The target is U6 snRNA-associated Sm-like protein LSm6 from Pezizomycotina: MSAEPESAPNGDSGDARDPSGFLSEIIGAPVTVKLNSGVVYKGELQSVDGYMNIALEDSKEFVDGKLRRNYGDAFIRGNNVMYISADAAQ

The starting design is a 70-residue minibinder: SPEKEELIEELADELLEELEEEGIEVPREEVEDFIERVYDELAEKFPGNVHQDLRKFRGLLLPPFLAANQ

Predicted starting complex, target first:
Amino acid sequence: MSAEPESAPNGDSGDARDPSGFLSEIIGAPVTVKLNSGVVYKGELQSVDGYMNIALEDSKEFVDGKLRRNYGDAFIRGNNVMYISADAAQ
Amino acid sequence: SPEKEELIEELADELLEELEEEGIEVPREEVEDFIERVYDELAEKFPGNVHQDLRKFRGLLLPPFLAANQ
């Protein structure tokens, strides 16, 4: 049984981990995610949850500015994220 | 709150710089008002640490700002 405690919409959506206004304008956009480790991922922003966990689509991993691998779908833990920025449209 | 205002001013400096690189001139007040709306939205929907969250999102503010000015 998965009775969602936040299923009752009481002014805030029960989906507090998906800020639909601000982030809806950037879902699907190309982004760069820099991790605290210095590793960089570039991909299309698929989702962000309330813990800053990030799902990227068609992502590429860069180390020291060099493409290291095509990662594909990537899930990045929010505590590892230093920042996210929007890339120019390509 | 003074922490909220300080964050908004810091992010406005950065967003104004991005807008200038795009050739867009807007009043600083308009940029600060937008950032305050994002802050409030994140605080409402992400009840954790909105200051950390918004700082991590700071590079994502330009597209939503441009969309809000449609």
């Amino acid at each position: 049984m998965s009775a969602e405690p936040e299923s009752a919409p009481n002014g805030d959506s029960g989906d507090a981990r998906d800020p639909s206004g601000f982030l809806s304008e950037i879902i699907g956009a190309p982004v760069t995610v820099k991790l605290n480790s210095g590793v960089v991922y570039k991909g299309e922003l698929q989702s962000v949850d309330g813990y800053m966990n990030i799902a990227l689509e068609d992502s590429k991993e860069f180390v020291d500015g060099k493409l290291r691998r095509n990662y594909g779908d990537a899930f990045i833990r929010g505590n590892n994220v230093m920042y996210i920025s929007a890339d120019a449209a390509q | 709150s003074p922490e909220k205002e300080e964050l908004i001013e810091e992010l406005a400096d950065e967003l104004l710089e991005e807008l200038e690189e795009e050739g867009i001139e807007v009043p600083r007040e308009e940029v600060e008002d937008f950032i305050e709306r994002v802050y409030d939205e994140l605080a409402e929907k992400f009840p954790g640490n909105v200051h950390q969250d918004l700082r991590k999102f700071r590079g994502l503010l330009l597209p939503p700002f441009l969309a809000a000015n449609q």

The site on the target combines a hydrophobic patch, including Phe22, Ile26, Met52 and Ile84, with the loop around Gly50 and a strand edge running to Ala86. The binder covers it with its second and third helices and the loop between them. Each mutant is made from the best design so far, called the template, and compared with it. All structures and binding changes are computed, and none has been measured.

The first mutant carries arginine in place of Glu41, a second-helix residue that hydrogen-bonds to the backbone of target Gly21 and Phe22. In the prediction, the swap appears to compromise binding, and it is dropped. The mutant cannot be placed reliably, but arginine presumably fails to replace a carboxylate as an acceptor for backbone amides.

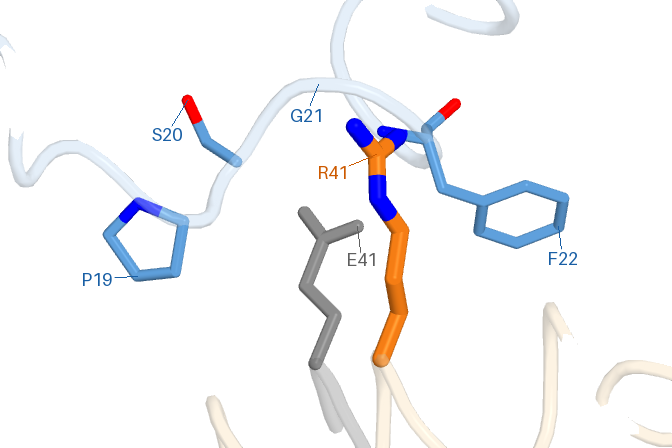
Arginine (orange) in place of Glu41 (gray), with target residues Pro19 to Phe22 in blue. Only one of the repeated predictions is pictured each time, with dashes for its possible hydrogen bonds; the discussion ignores those that don't recur across predictions.

On the third helix, methionine takes the place of Lys56, which lies against target Met52, hydrogen-bonds to the Gly78 and Val81 backbone, and pairs its main chain with Ile84. The swap is predicted to be neutral for binding, so lysine stays. Methionine keeps the main-chain pairing and touches target Met52, Val81 and Ile84, so added packing may offset the lost polar bonds.

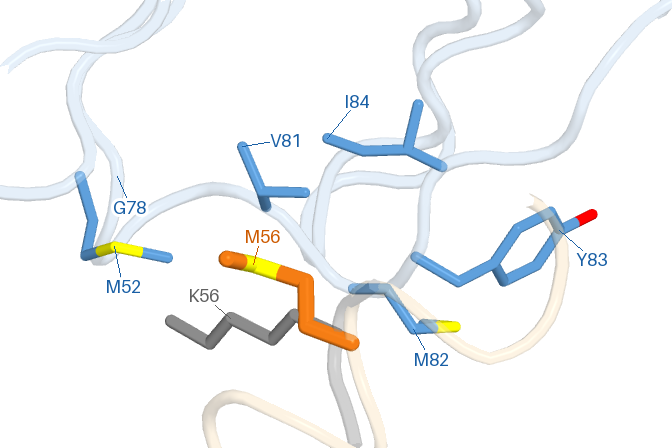
Methionine in place of Lys56, with target Met52, Gly78, Val81 and Ile84.

A double mutant has histidine in place of Leu42, which rests on target Phe22, and glutamate in place of Gly59, whose backbone bonds to that of target Ala86. The pair appears detrimental to predicted binding and is discarded. No dependable pose emerges, and neither swap can be blamed individually.

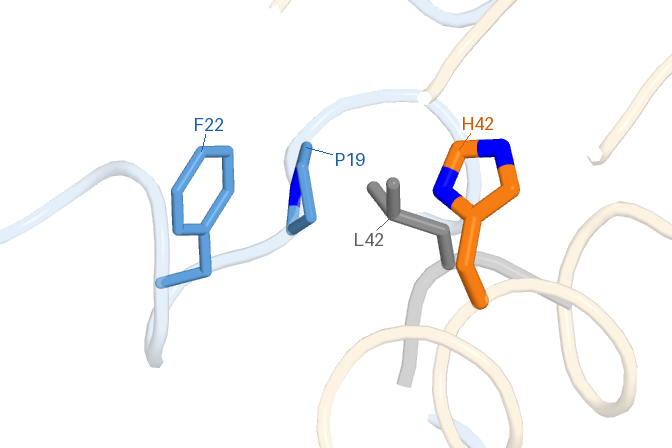
Histidine in place of Leu42, overlaid on the template's pose, with target Pro19 and Phe22.

The next mutant has only tyrosine in place of Gly59, where the third helix meets the target backbone at Ala86. Relative to the template, this weakens the modelled association, and glycine remains. The resulting geometry is uncertain, though so close an approach may leave little room for a side chain.

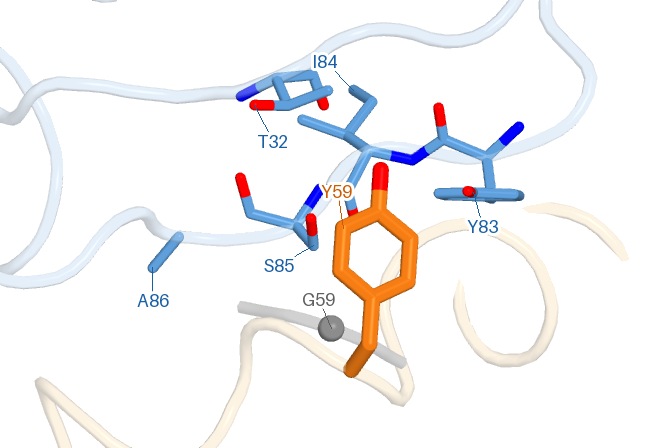
Tyrosine in place of Gly59, overlaid on the template's pose, with target Tyr83 to Ala86.

Early in the third helix, methionine goes in place of Asp53, which contacts target Met52. Computed binding is stronger, and this mutant becomes the template. Methionine reaches target Gly50 as well as Met52, and a nonpolar chain probably suits that surface better than a charge. Binder Glu41 and Asn49 gain hydrogen bonds to the backbone of target Leu23 and Gly50, respectively, while binder Pro64 loses its contacts.

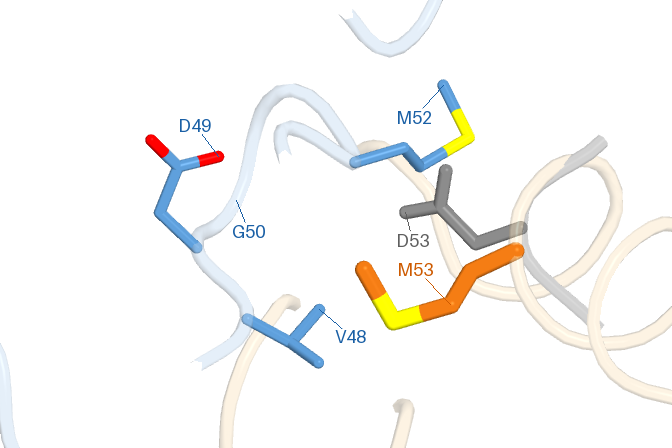
Methionine in place of Asp53, with target Gly50 and Met52.

A turn further on, leucine stands in place of Phe57, which at this stage touches target Val48 and Ile84. The binder is expected to bind tighter after the swap, which is carried forward. Leucine lies against target Phe22 and Met52, and binder Pro64 regains target Phe22 and Glu25. The smaller side chain may let the helix settle more comfortably.

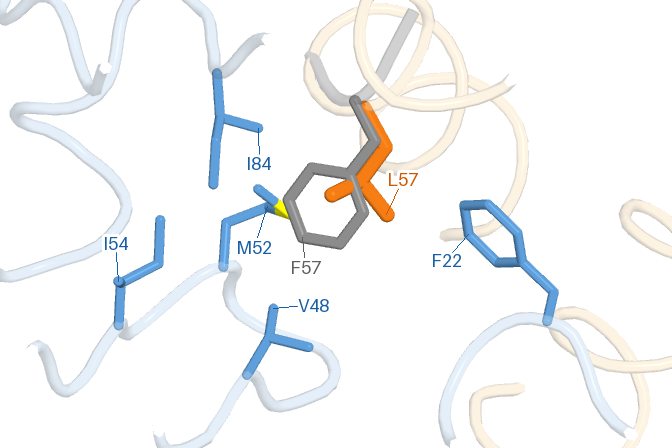
Leucine in place of Phe57, with target Phe22, Val48, Met52 and Ile84.

Tyrosine is then tried in place of Leu60, which nestles among target Ile26, Ile84, Ser85 and Ala86. This appears to compromise predicted binding severely, so leucine stays. The complex cannot be modelled with confidence; a plausible reading is that the hollow cannot hold a large ring with a polar tip.

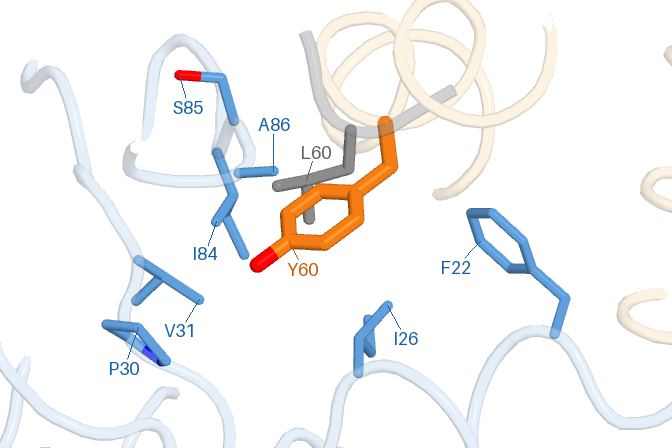
Tyrosine in place of Leu60, with target Ile26, Val31, Ile84 and Ala86.

In the binder's loop, histidine takes the place of Asn49, which hydrogen-bonds to the backbone of target Gly50. The swap is computed to be neutral for binding and is not adopted. Histidine preserves the bond and adds packing against target Gly50 and Tyr51, which seems to bring little net benefit.

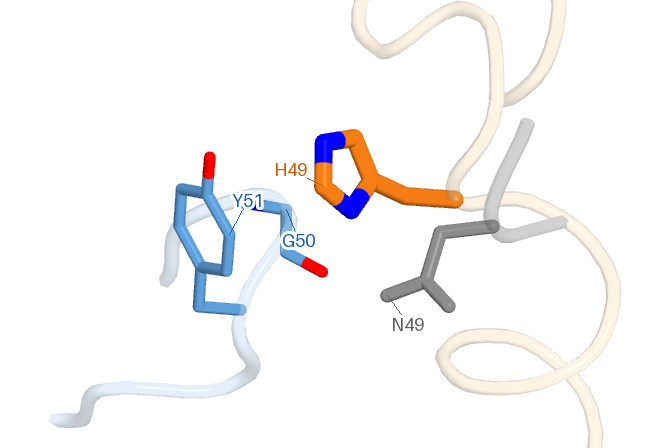
Histidine in place of Asn49, with target Gly50 and Tyr51.

Another mutant has leucine in place of Glu41, which now touches target Gly21 and Phe22 and bonds to the Phe22 and Leu23 backbone. The swap appears detrimental to modelled binding, and glutamate is retained. Leucine touches only target Leu23, and a new salt bridge from binder Glu30 to target Arg17 does not compensate. As with arginine, the likely cost is the loss of an acceptor capping the start of the target helix.

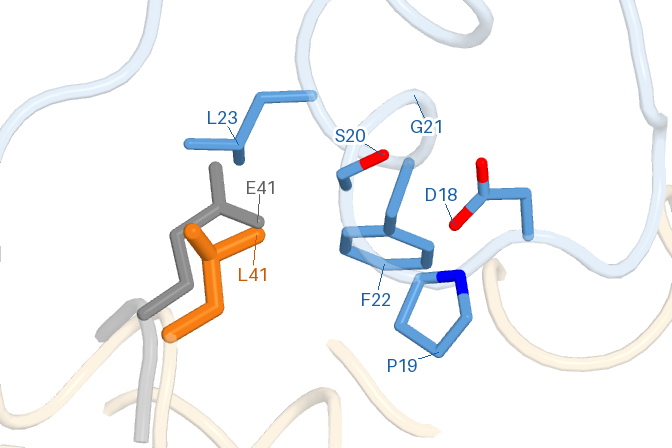
Leucine in place of Glu41, with target Gly21, Phe22 and Leu23.

Tryptophan in place of Lys56 is next combined with valine in place of Leu60. The lysine engages target Met52, Gly78, Val81 and Ile84, and the leucine sits between target Ile26 and the strand. Together the swaps greatly weaken the predicted association, and neither is kept. With no trustworthy pose, crowding by tryptophan cannot be distinguished from underfilling by valine.

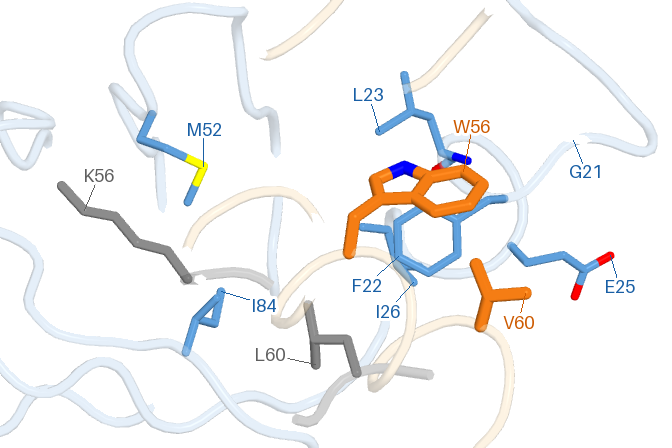
Tryptophan and valine in place of Lys56 and Leu60, overlaid on the template's pose, with target Phe22, Ile26, Met52 and Ile84.

Leucine then goes in place of Met53, which covers target Gly50 and Met52. Computed binding is weaker than the template's, so methionine stays. Leucine touches the same residues, and the contacts do not explain the difference, although its branched shape may fit less well.

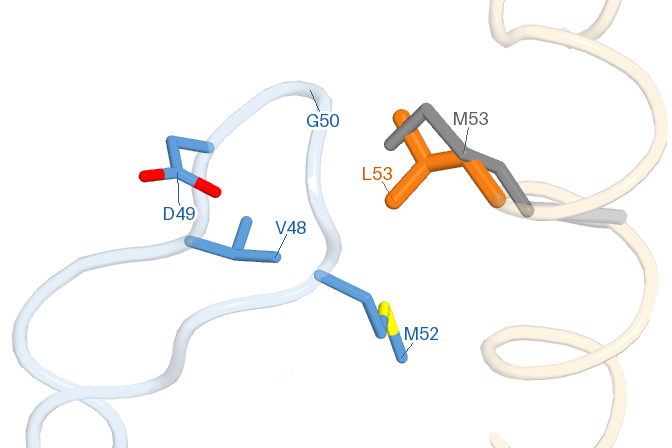
Leucine in place of Met53, with target Gly50 and Met52.

The next mutant has glutamine in place of Asn49, the partner of the target Gly50 backbone, and alanine in place of Pro64, which contacts target Phe22 and Glu25. It is predicted to bind far more tightly and becomes the template. Glutamine keeps the bond and adds packing against target Gly50, while alanine touches target Phe22. Binder Gln52 also bonds to the Gly50 backbone, although binder Gly59 loses its bond to target Ala86. Longer reach in the loop and a more regular helix may both contribute, but their effects cannot be separated.

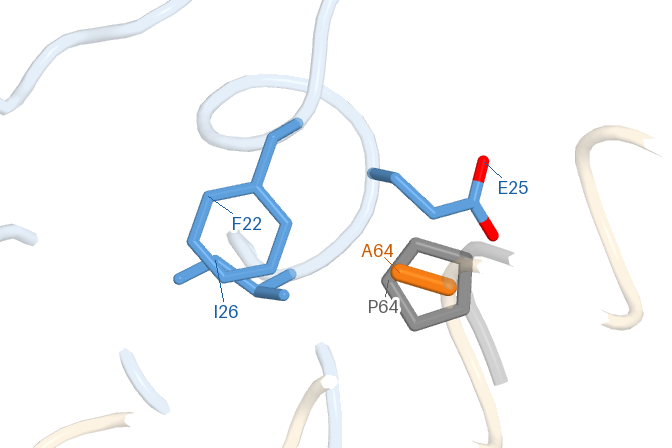
Alanine in place of Pro64, with target Phe22, Glu25 and Ile26.

Leucine follows in place of Gln49, which both touches and hydrogen-bonds to target Gly50. In the model this appears to compromise binding, and glutamine remains. Leucine lies against target Gly50 and Tyr51 but cannot make the bond shared by asparagine, histidine and glutamine, which probably matters more than packing here.

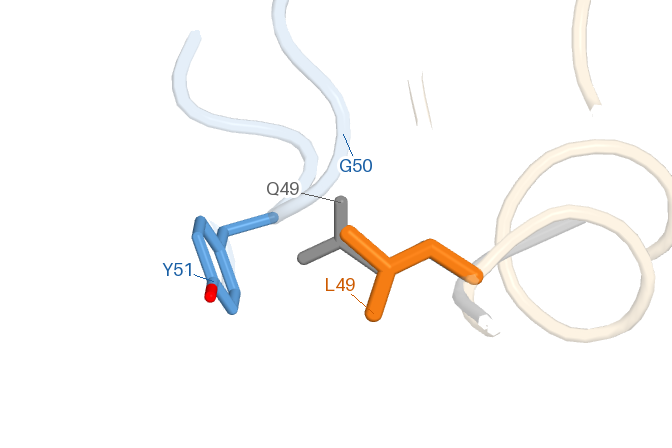
Leucine in place of Gln49, with target Gly50 and Tyr51.

Also in the loop, methionine takes the place of Phe46, which rests on target Leu23, Asp49 and Gly50. The swap is predicted to be highly unfavorable for binding and is dropped. Methionine keeps those contacts and adds target Val48, but binder Gln49 and Gln52 lose their bonds to target Gly50, as does binder Lys56 to target Gly78. The ring may therefore brace its neighbors.

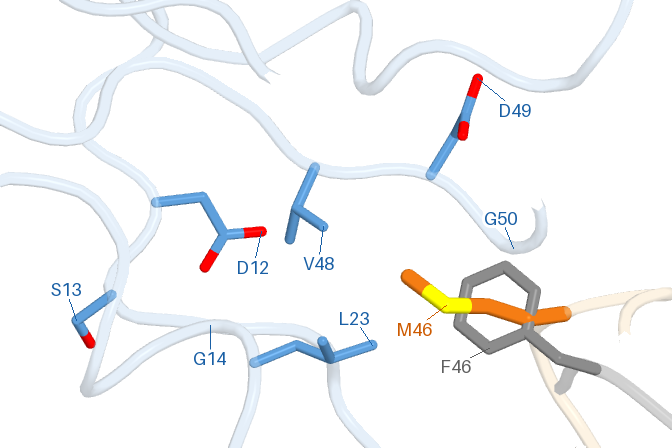
Methionine in place of Phe46, with target Leu23, Val48, Asp49 and Gly50.

Phenylalanine returns in place of Leu57, which now touches only target Met52. This appears very detrimental to computed binding, so leucine stays. The ring reaches target Phe22, Ile26, Val48 and Ile84, yet binder Gln52 and Met53 lose their hold on target Gly50. Consistent with the earlier swap here, its bulk may shift the helix away from the target loop.

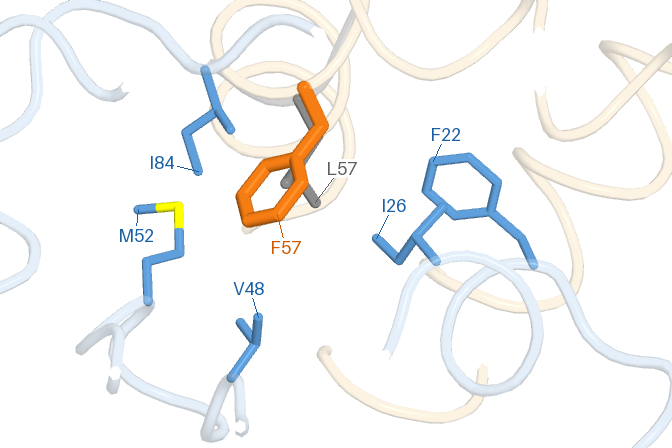
Phenylalanine in place of Leu57, with target Phe22, Ile26, Val48 and Ile84.

Glutamine is tried in place of Met53, which still spans target Gly50 and Met52. Relative to the template, it sharply weakens the predicted association and is discarded. Glutamine retains only target Met52, and binder Gln49 disengages from target Gly50. Taken with aspartate and leucine, this suggests a need for a side chain that is both nonpolar and unbranched.

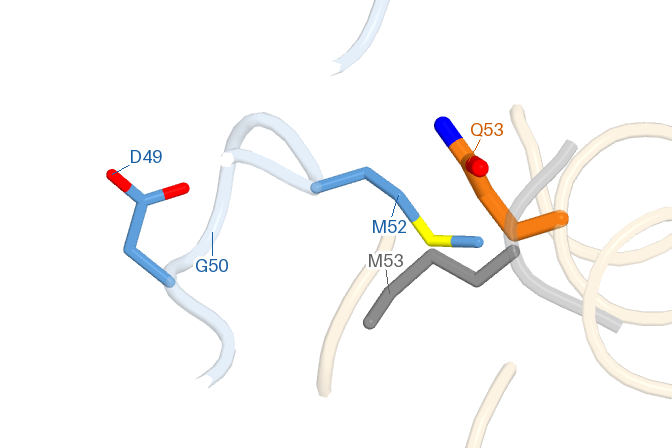
Glutamine in place of Met53, with target Asp49, Gly50 and Met52.

Another loop mutant has isoleucine in place of Phe46, the ring over target Leu23, Asp49 and Gly50. Modelled binding is much weaker, and the template stands. Isoleucine keeps target Leu23 and Asp49 but misses Gly50, which also loses its bonds with binder Gln49 and Gln52. A short, branched chain seems unable to support the loop as the ring does.

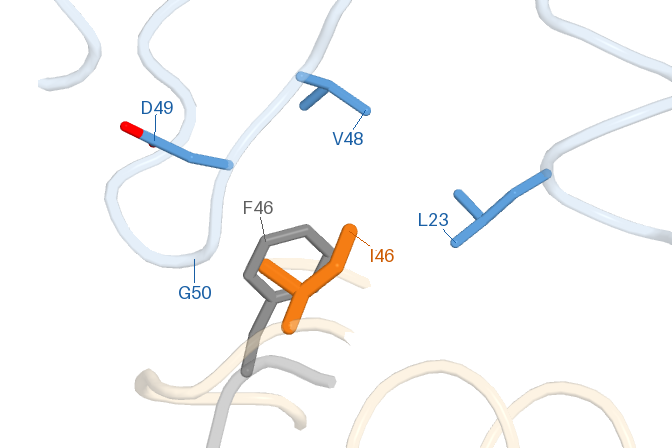
Isoleucine in place of Phe46, with the template overlaid on the mutant's pose beside target Leu23, Asp49 and Gly50.

Tryptophan is also put in place of Phe46, against the same target surface. The binder is expected to bind about as before, so phenylalanine is kept. Tryptophan preserves the contacts with target Leu23, Asp49 and Gly50. Binder Gln49 loses its hydrogen bond, but that of binder Gln52 survives, suggesting that either aromatic ring supports this region adequately.

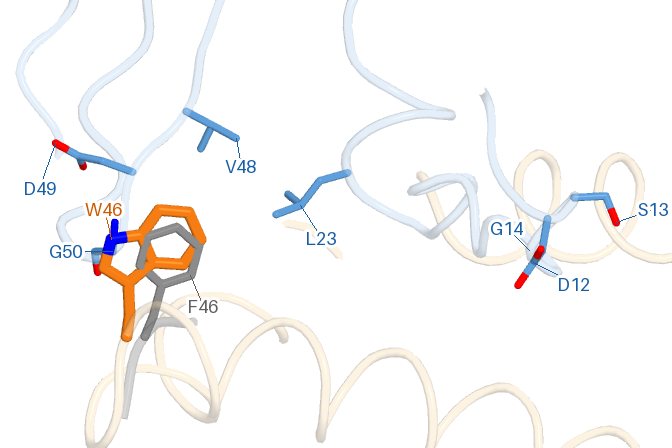
Tryptophan in place of Phe46, with target Leu23, Val48, Asp49 and Gly50.

The best design carries glutamine in place of Asn49, methionine in place of Asp53, leucine in place of Phe57 and alanine in place of Pro64. It is predicted to bind far better than the starting design, through a confidently modelled interface. Its sequence is: SPEKEELIEELADELLEELEEEGIEVPREEVEDFIERVYDELAEKFPGQVHQMLRKLRGLLLPAFLAANQ

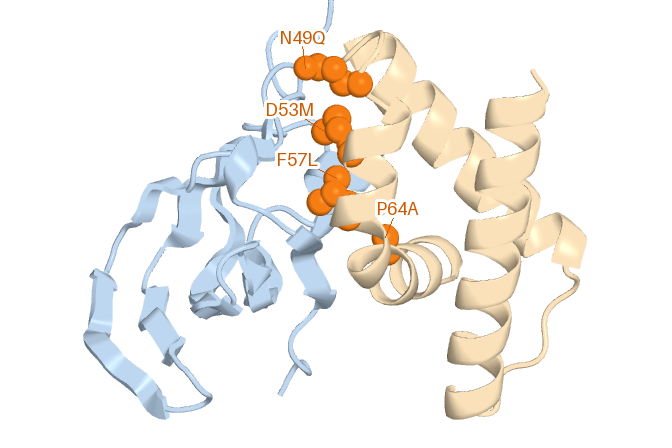
The whole final complex, with the target pale blue, the binder pale orange and side chains that differ from the start as orange spheres.

The predictions favor a binder that combines well-fitted hydrophobic packing with hydrogen bonds to the LSm6 backbone. Glutamate at binder position 41 meets the start of the target helix at Phe22 and Leu23. Around target Gly50, the preferred binder residues are an aromatic at 46, a hydrogen-bonding side chain at 49 and methionine at 53, accompanied by Gln52. Along the third helix, the models favor leucine at 57 and 60 and glycine at 59, and accept lysine or methionine at 56; alanine at 64 is supported only together with glutamine at 49. They argue against aromatic bulk at 57, 59 or 60, polar or branched side chains at 53, loss of the ring at 46, and trading the hydrogen bonds at 41 or 49 for nonpolar contact.